# Nanobody substitutions against a bacterial PilZ domain-containing protein

The target was a bacterial PilZ domain-containing protein: MPEKRTIPRKKFDMYLRVLNDDTGEIFGHMVEVSNTGFRLETVGPQEVGKDFYLRIELTPDLGTMPFIVFIAQSRWCKMDVIQPNLYQVGFELVEMLPEDREVYMRIMEKYAAKT

The starting nanobody, numbered sequentially along its chain, was: QVQLQESGGGLVQAGGSLRLSCTTSGRTLSNYVLSWFRQAPGEEREFVGAIVIYSGRTYYADSVKGRFTISRDNAKNTFYLQMNSLKTEDTAVYYCAAKRNPLNFRDSDRYDYWGQGTQVTVSS

Predicted complex (target, then binder):
Amino acid sequence: MPEKRTIPRKKFDMYLRVLNDDTGEIFGHMVEVSNTGFRLETVGPQEVGKDFYLRIELTPDLGTMPFIVFIAQSRWCKMDVIQPNLYQVGFELVEMLPEDREVYMRIMEKYAAKT
Amino acid sequence: QVQLQESGGGLVQAGGSLRLSCTTSGRTLSNYVLSWFRQAPGEEREFVGAIVIYSGRTYYADSVKGRFTISRDNAKNTFYLQMNSLKTEDTAVYYCAAKRNPLNFRDSDRYDYWGQGTQVTVSS
């Protein structure tokens, strides 16, 4: 008897880190993404209404350059309901070079199925 | 904590070529943009061109596009401005400059680090 295929298929598991561009340290990881903004999970709370200089390191499937750089403004910050040392932070994109925006749009296409 | 030093300025006839060099010392991070500006007497400092380090992309003012080329030698911590088909209106003091991120790279007020400048004089 063939086995039933009841296990959900995963196409890929995407874990995308976002780094502070000033320090190079991990700032958080991408949870949701759109063409105008994104949501991160961070360790510790983040100031709301603040501009952050951030970067995303790229794997070869996303682009030929090592990372993209952008400015994003925090719009809200909430403690995670499951893990209280983690925070969910919503961002609005403020500025990005045109070439880096093309890469961001490819990243968004990968994450669009999750949102 | 970045220091910049220009060299290669001088006198050249119109239609000629000249190559400027900018040597960087100190911590030059991959998120920096390196740029050339110029200033003629009595005028404001004008953007000439930039290279974004992490991507290698170059950008130019319309007035120099097609005549000037920026390149970089990572091994020597040096970037260059190759100026071809020079015109008398290219006469100025040329400055190299650096800033931490590439956004607003055309705005001279946004730059943290500057060289001392090198004179370029184009005679007719």

All structures and outcomes here came from computational predictions assessed at the binding interface, not from measurements.

1. Substituting Y to F at position 54, in the binder's CDR2, was predicted to destabilize the complex greatly relative to the starting design, the first reference. Y54 had lain against target M65, P66, F67 and V69 and hydrogen-bonded to D100. The variant could not be placed reliably, and since phenylalanine lacks only the hydroxyl, that bond probably mattered.

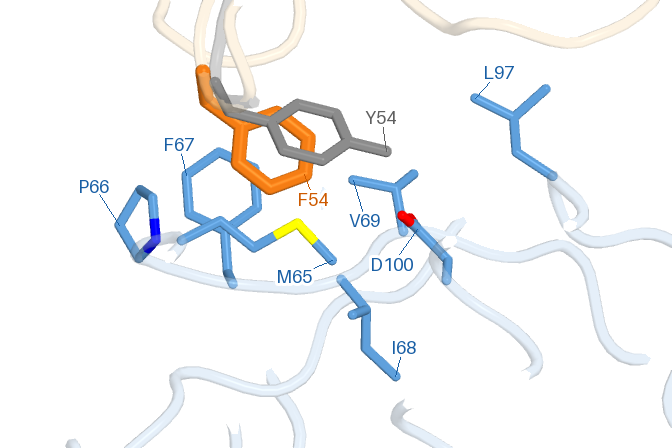
Y to F at position 54, overlaid on the reference pose, with the old side chain gray, the new one orange and target residues including F67 and D100 blue. Throughout, dashed lines are the polar contacts of just the one model drawn; the discussion ignores those that don't recur across predictions.

2. With L to K at position 103, in CDR3, the design ranked lower. Leucine had nestled among target F70, I71, E95, M96 and L97. No dependable pose emerged, but a charge plausibly suited this mostly nonpolar patch poorly.

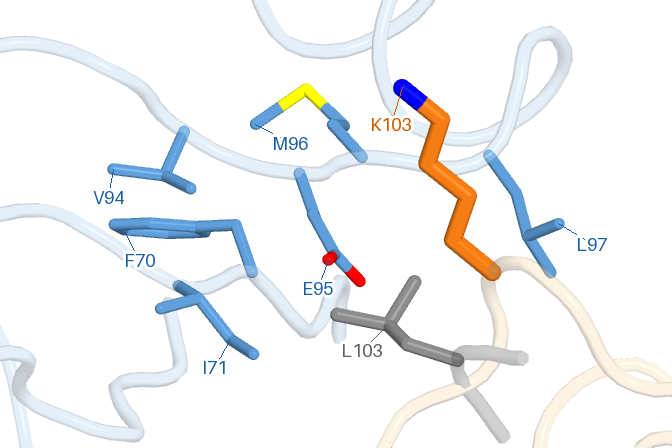
L to K at position 103, with target F70, I71, E95, M96 and L97.

3. Two CDR3 substitutions, N to Y at position 101 and L to I at position 103, were together predicted to be harmful. N101 had touched target Y53, while L103 had occupied the nonpolar patch. The new contacts were uncertain, and neither the added ring nor the altered branching could be blamed alone.

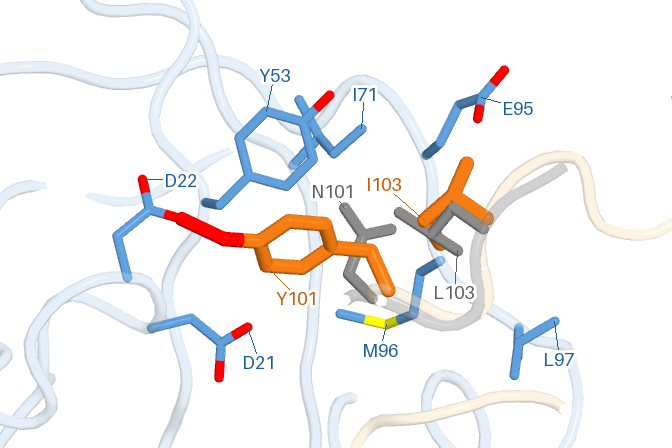
N to Y at position 101 and L to I at position 103, with target Y53, I71 and L97.

4. Combining Y to H at position 54, R to H at position 57 and P to V at position 102 made predicted affinity much lower. In CDR2, Y54 had hydrogen-bonded to target D100 and R57 had formed a salt bridge with it; in CDR3, P102 had met target L97. Shorter, mostly neutral histidines may have served that carboxylate poorly, though the model gave no trustworthy arrangement.

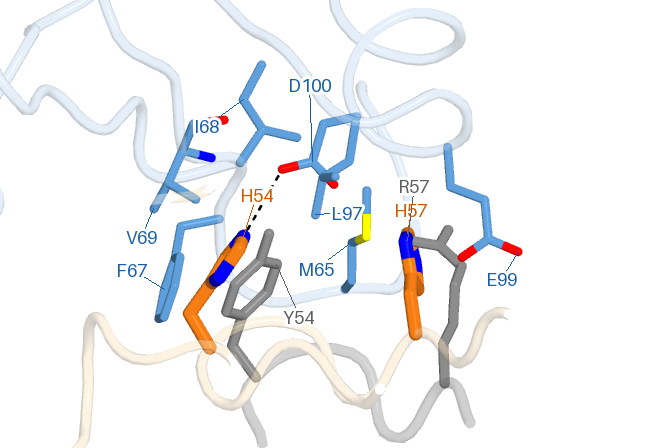
Y to H at position 54 and R to H at position 57, with target M65, E99 and D100.

5. The variant with Y to N at position 59, in CDR2, and P to L at position 102 ranked far lower. Y59 had leaned on target E99 and hydrogen-bonded to it. Asparagine has less reach and leucine lacks proline's backbone constraint, but without a settled pose either explanation remained tentative.

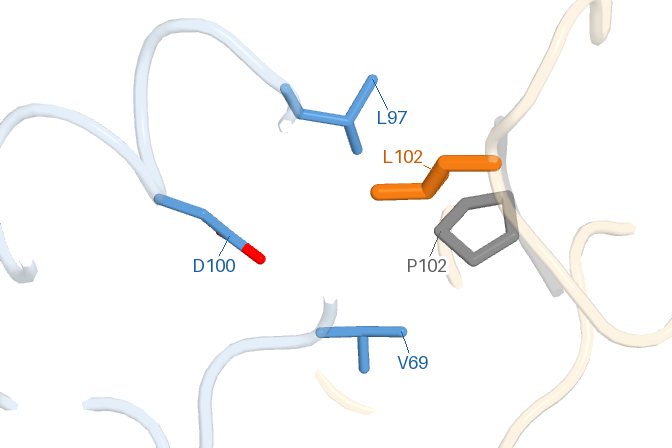
P to L at position 102, overlaid on the reference pose, with target V69, L97 and D100.

6. Changing Y to W at position 54 was predicted to diminish binding. The binder's placement became uncertain. Like phenylalanine, tryptophan is aromatic but has no hydroxyl, again suggesting that tyrosine's fit to target D100 was hard to reproduce.

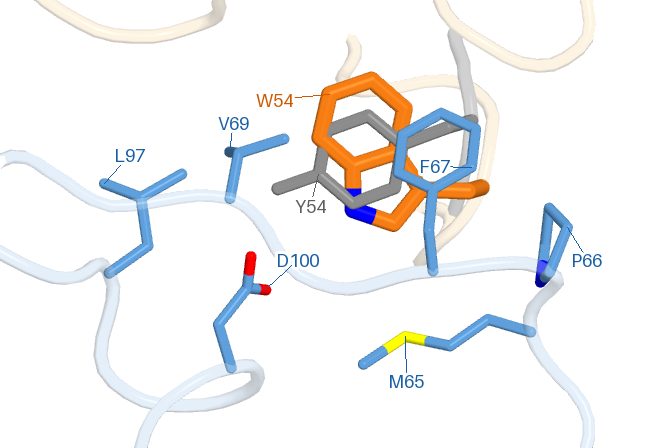
Y to W at position 54, with target M65, P66, F67, V69 and D100.

7. On its own, P to M at position 102 was predicted to be very harmful. Proline had rested against target L97, and the variant had no convincing binding mode. Methionine is also nonpolar, so the cost may have come from its length or from loosening CDR3.

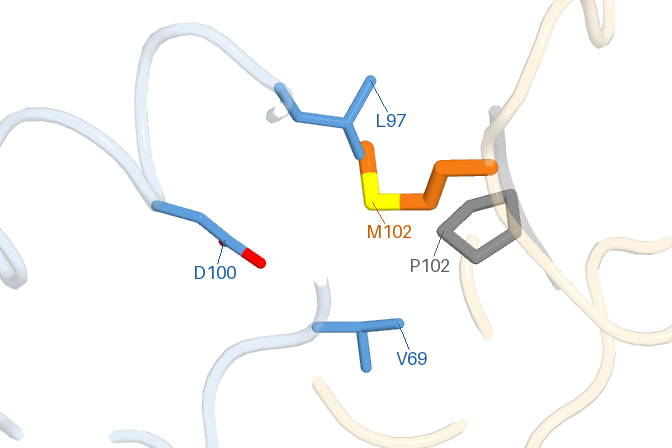
P to M at position 102, overlaid on the reference pose, with target V69, L97 and D100.

8. Substituting S to D at position 30, in CDR1, was predicted to boost binding, and this variant became the reference. Serine had touched target F67, whereas aspartate formed a salt bridge with target R55. That new charge pairing probably accounted for the gain.

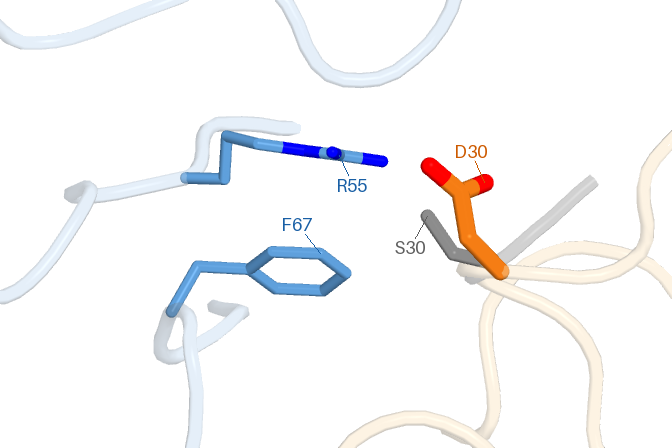
S to D at position 30, with target R55 and F67.

9. Combining V to I at position 52, N to Y at position 104 and F to Y at position 105 made predicted affinity higher, and all three were carried forward. In CDR2, I52 settled against target L97, which valine had only grazed. In CDR3, Y104 lay against target I71 and E95, where asparagine had merely brushed E95, and Y105 kept phenylalanine's contact with L97. Fuller packing seemed the likely benefit, though this variant could not apportion the credit.

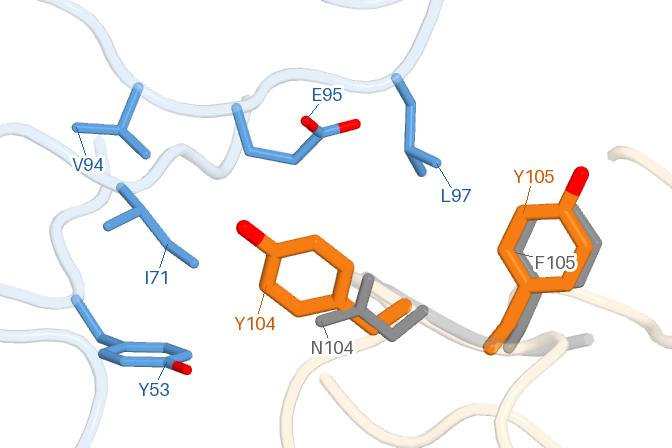
N to Y at position 104 and F to Y at position 105, with target I71, E95 and L97.

10. With R to Q at position 57 and P to S at position 102, the design ranked lower than the new reference. R57's salt bridge, by now with target E99, gave way to a hydrogen bond, and S102 only skimmed target V69 and L97 where proline had pressed on L97. Binder N31 also lost contact with target F67. Either the missing charge or the looser packing could have contributed.

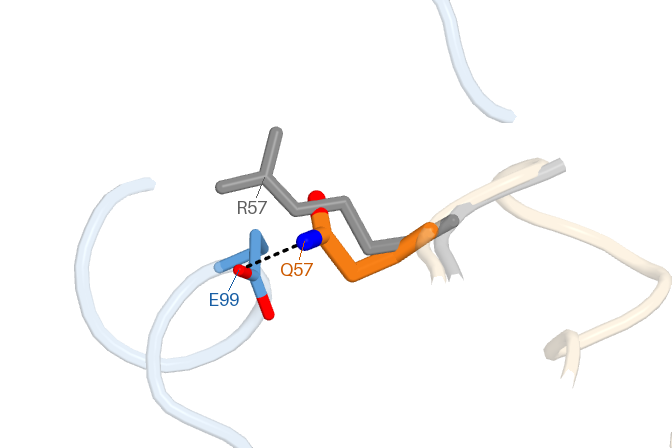
R to Q at position 57, with target E99.

11. Together, N to Y at position 31, N to M at position 101 and P to I at position 102 were predicted to destabilize the complex severely. Both asparagines, in CDR1 and CDR3, had hydrogen-bonded to target D21. The variant's contacts could not be established, and losing either amide or the proline might have been responsible.

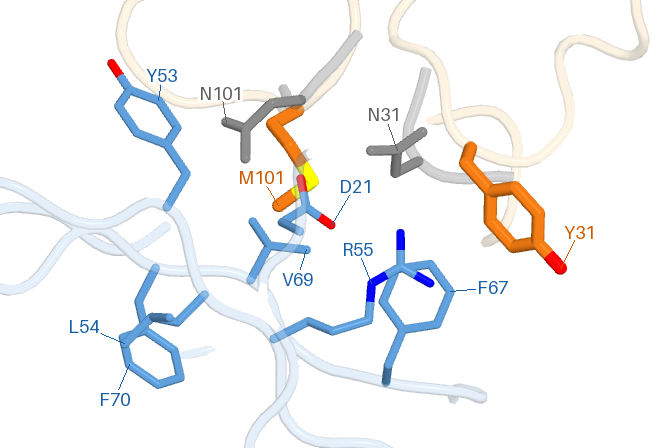
N to Y at position 31 and N to M at position 101, overlaid on the reference pose, with target D21, Y53 and F67.

12. Pairing N to Q at position 31 with Y to H at position 104 lowered predicted affinity sharply. Q31 still touched target F67 but lost the hydrogen bond to D21, while H104 traded packing against target I71 and E95 for a hydrogen bond to E95. Binder D30 also lost its salt bridge to target R55 and its contact with F67, suggesting a disturbance that spread along CDR1.

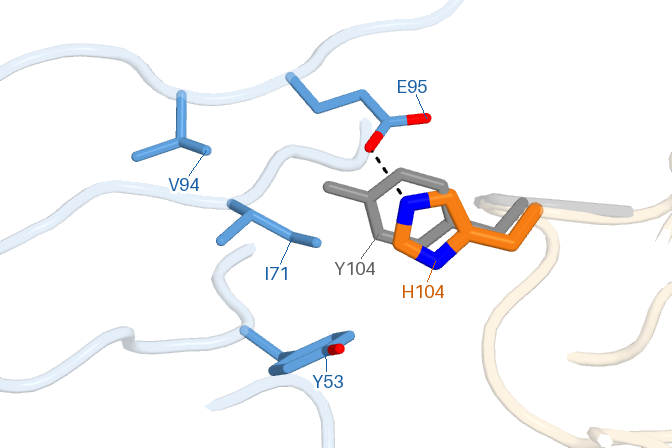
Y to H at position 104, with target Y53, I71, V94 and E95.

13. Together, V to A at position 33, in CDR1, and I to L at position 52 were predicted to stabilize the complex, and both entered the reference. Neither residue at position 33 touched the target consistently, and L52 made less contact with target L97 than isoleucine had. Binder Y54 and P102 also lost their packing against target P66 and L97, respectively. The contacts did not explain the improvement.

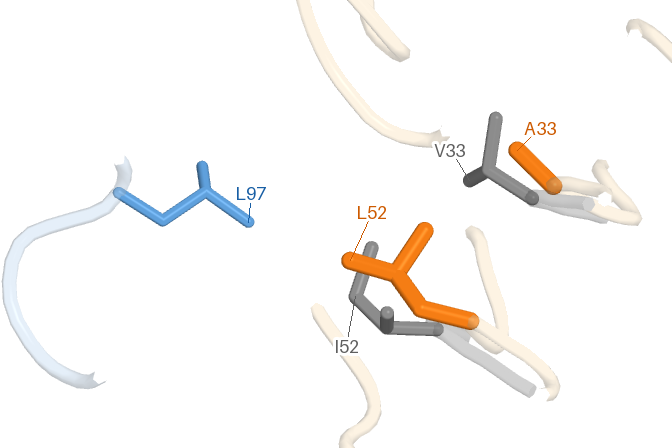
V to A at position 33 and I to L at position 52, with target L97.

14. The variant with Y to W at position 104 and Y to R at position 105 ranked much lower. The tyrosines had covered target I71, E95 and L97, but W104 only grazed target Y53 and I71, and R105 found no lasting partner. Binder P102 regained target L97, yet binder Y59 lost its packing against E99, and binder R100 and N101 lost hydrogen bonds to D22 and D21. CDR3 probably sat less well overall.

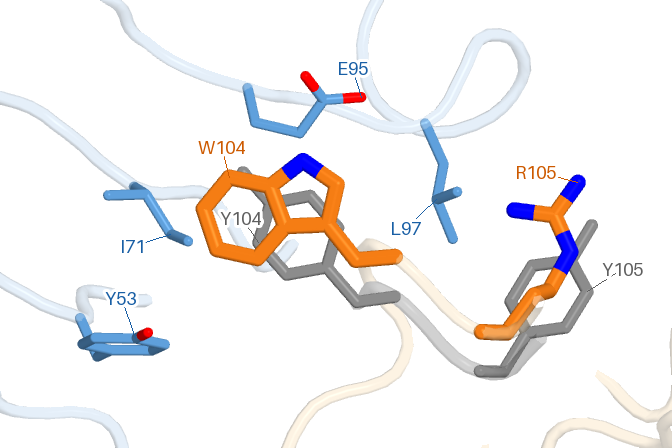
Y to W at position 104 and Y to R at position 105, with target Y53, I71, E95 and L97.

15. Alone, N to Y at position 31 was predicted to diminish binding greatly. Asparagine had hydrogen-bonded to both the backbone and side chain of target D21. Tyrosine instead lay against D21 and D22 and bonded to the D22 backbone, while binder R100 lost its own bond there. Binder L103 gained contact with target V69, apparently too little to offset the disrupted polar network.

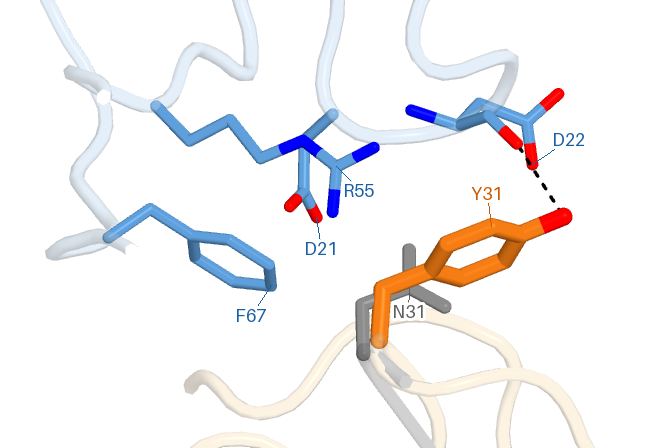
N to Y at position 31, with target D21, D22, R55 and F67.

16. Reverting Y to N at position 104 gave lower predicted affinity. Asparagine scarcely reached target I71 and E95, where the ring had rested, and binder L103 lost its contact with E95. This isolated one substitution from variant 9 and supported a contribution from Y104 itself.

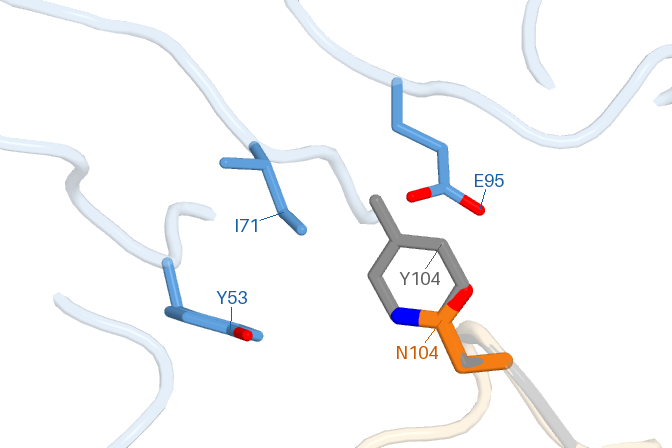
Y to N at position 104, with target Y53, I71 and E95.

17. Pairing N to Y at position 101 with Y to N at position 104 was predicted to be strongly harmful. Y101 touched target D21 and Y53 but lacked asparagine's hydrogen bond to D21, and N104 made only glancing contact with target E95. The drop exceeded that for the reversion alone, suggesting that the small amide at position 101 mattered too.

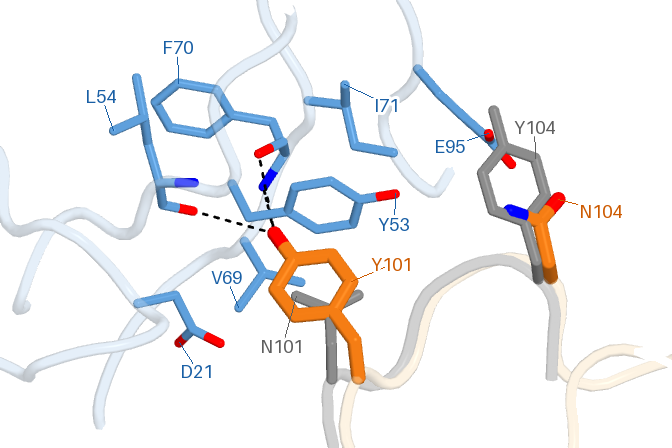
N to Y at position 101 and Y to N at position 104, with target D21, Y53, I71 and E95.

The best design was variant 13, which carried D30, A33, L52, Y104 and Y105, had a confidently modelled interface and ranked far higher than the start: QVQLQESGGGLVQAGGSLRLSCTTSGRTLDNYALSWFRQAPGEEREFVGAILIYSGRTYYADSVKGRFTISRDNAKNTFYLQMNSLKTEDTAVYYCAAKRNPLYYRDSDRYDYWGQGTQVTVSS

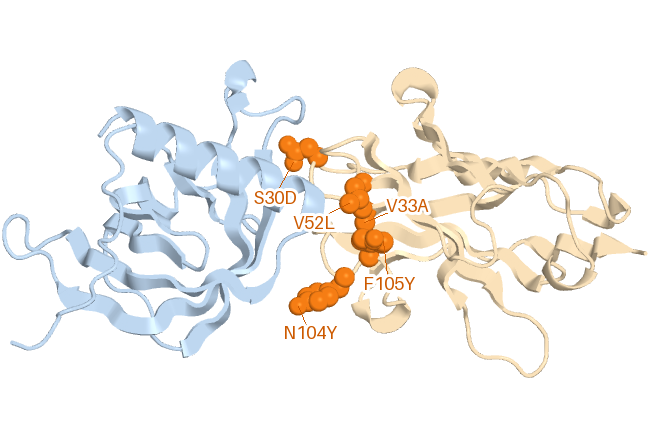
The final complex, with the target pale blue, the binder pale orange and side chains that differ from the start as orange spheres.

Against this target, the predictions favored short polar side chains at one part of the interface: aspartate at binder position 30 for target R55, and asparagines at 31 and 101 for target D21. In CDR2, they favored tyrosine at 54, combining ring packing with a hydrogen bond to target D100. Binder R57 and Y59 met target E99, though neither was tested alone. In CDR3, they favored proline at 102, leucine at 103 in the patch around target F70, I71, M96 and L97, and tyrosine at 104 across I71 and E95. Binder Y105, against target L97, was supported only in combination, as were A33 and L52.

The predictions disfavored other aromatics at 54, replacing the proline, lysine at 103, and trading the hydrogen bonds to target D21 for bulk. A larger side chain was predicted to help at 104, where asparagine had hardly reached the target, and to harm at 31, where asparagine was already hydrogen-bonded.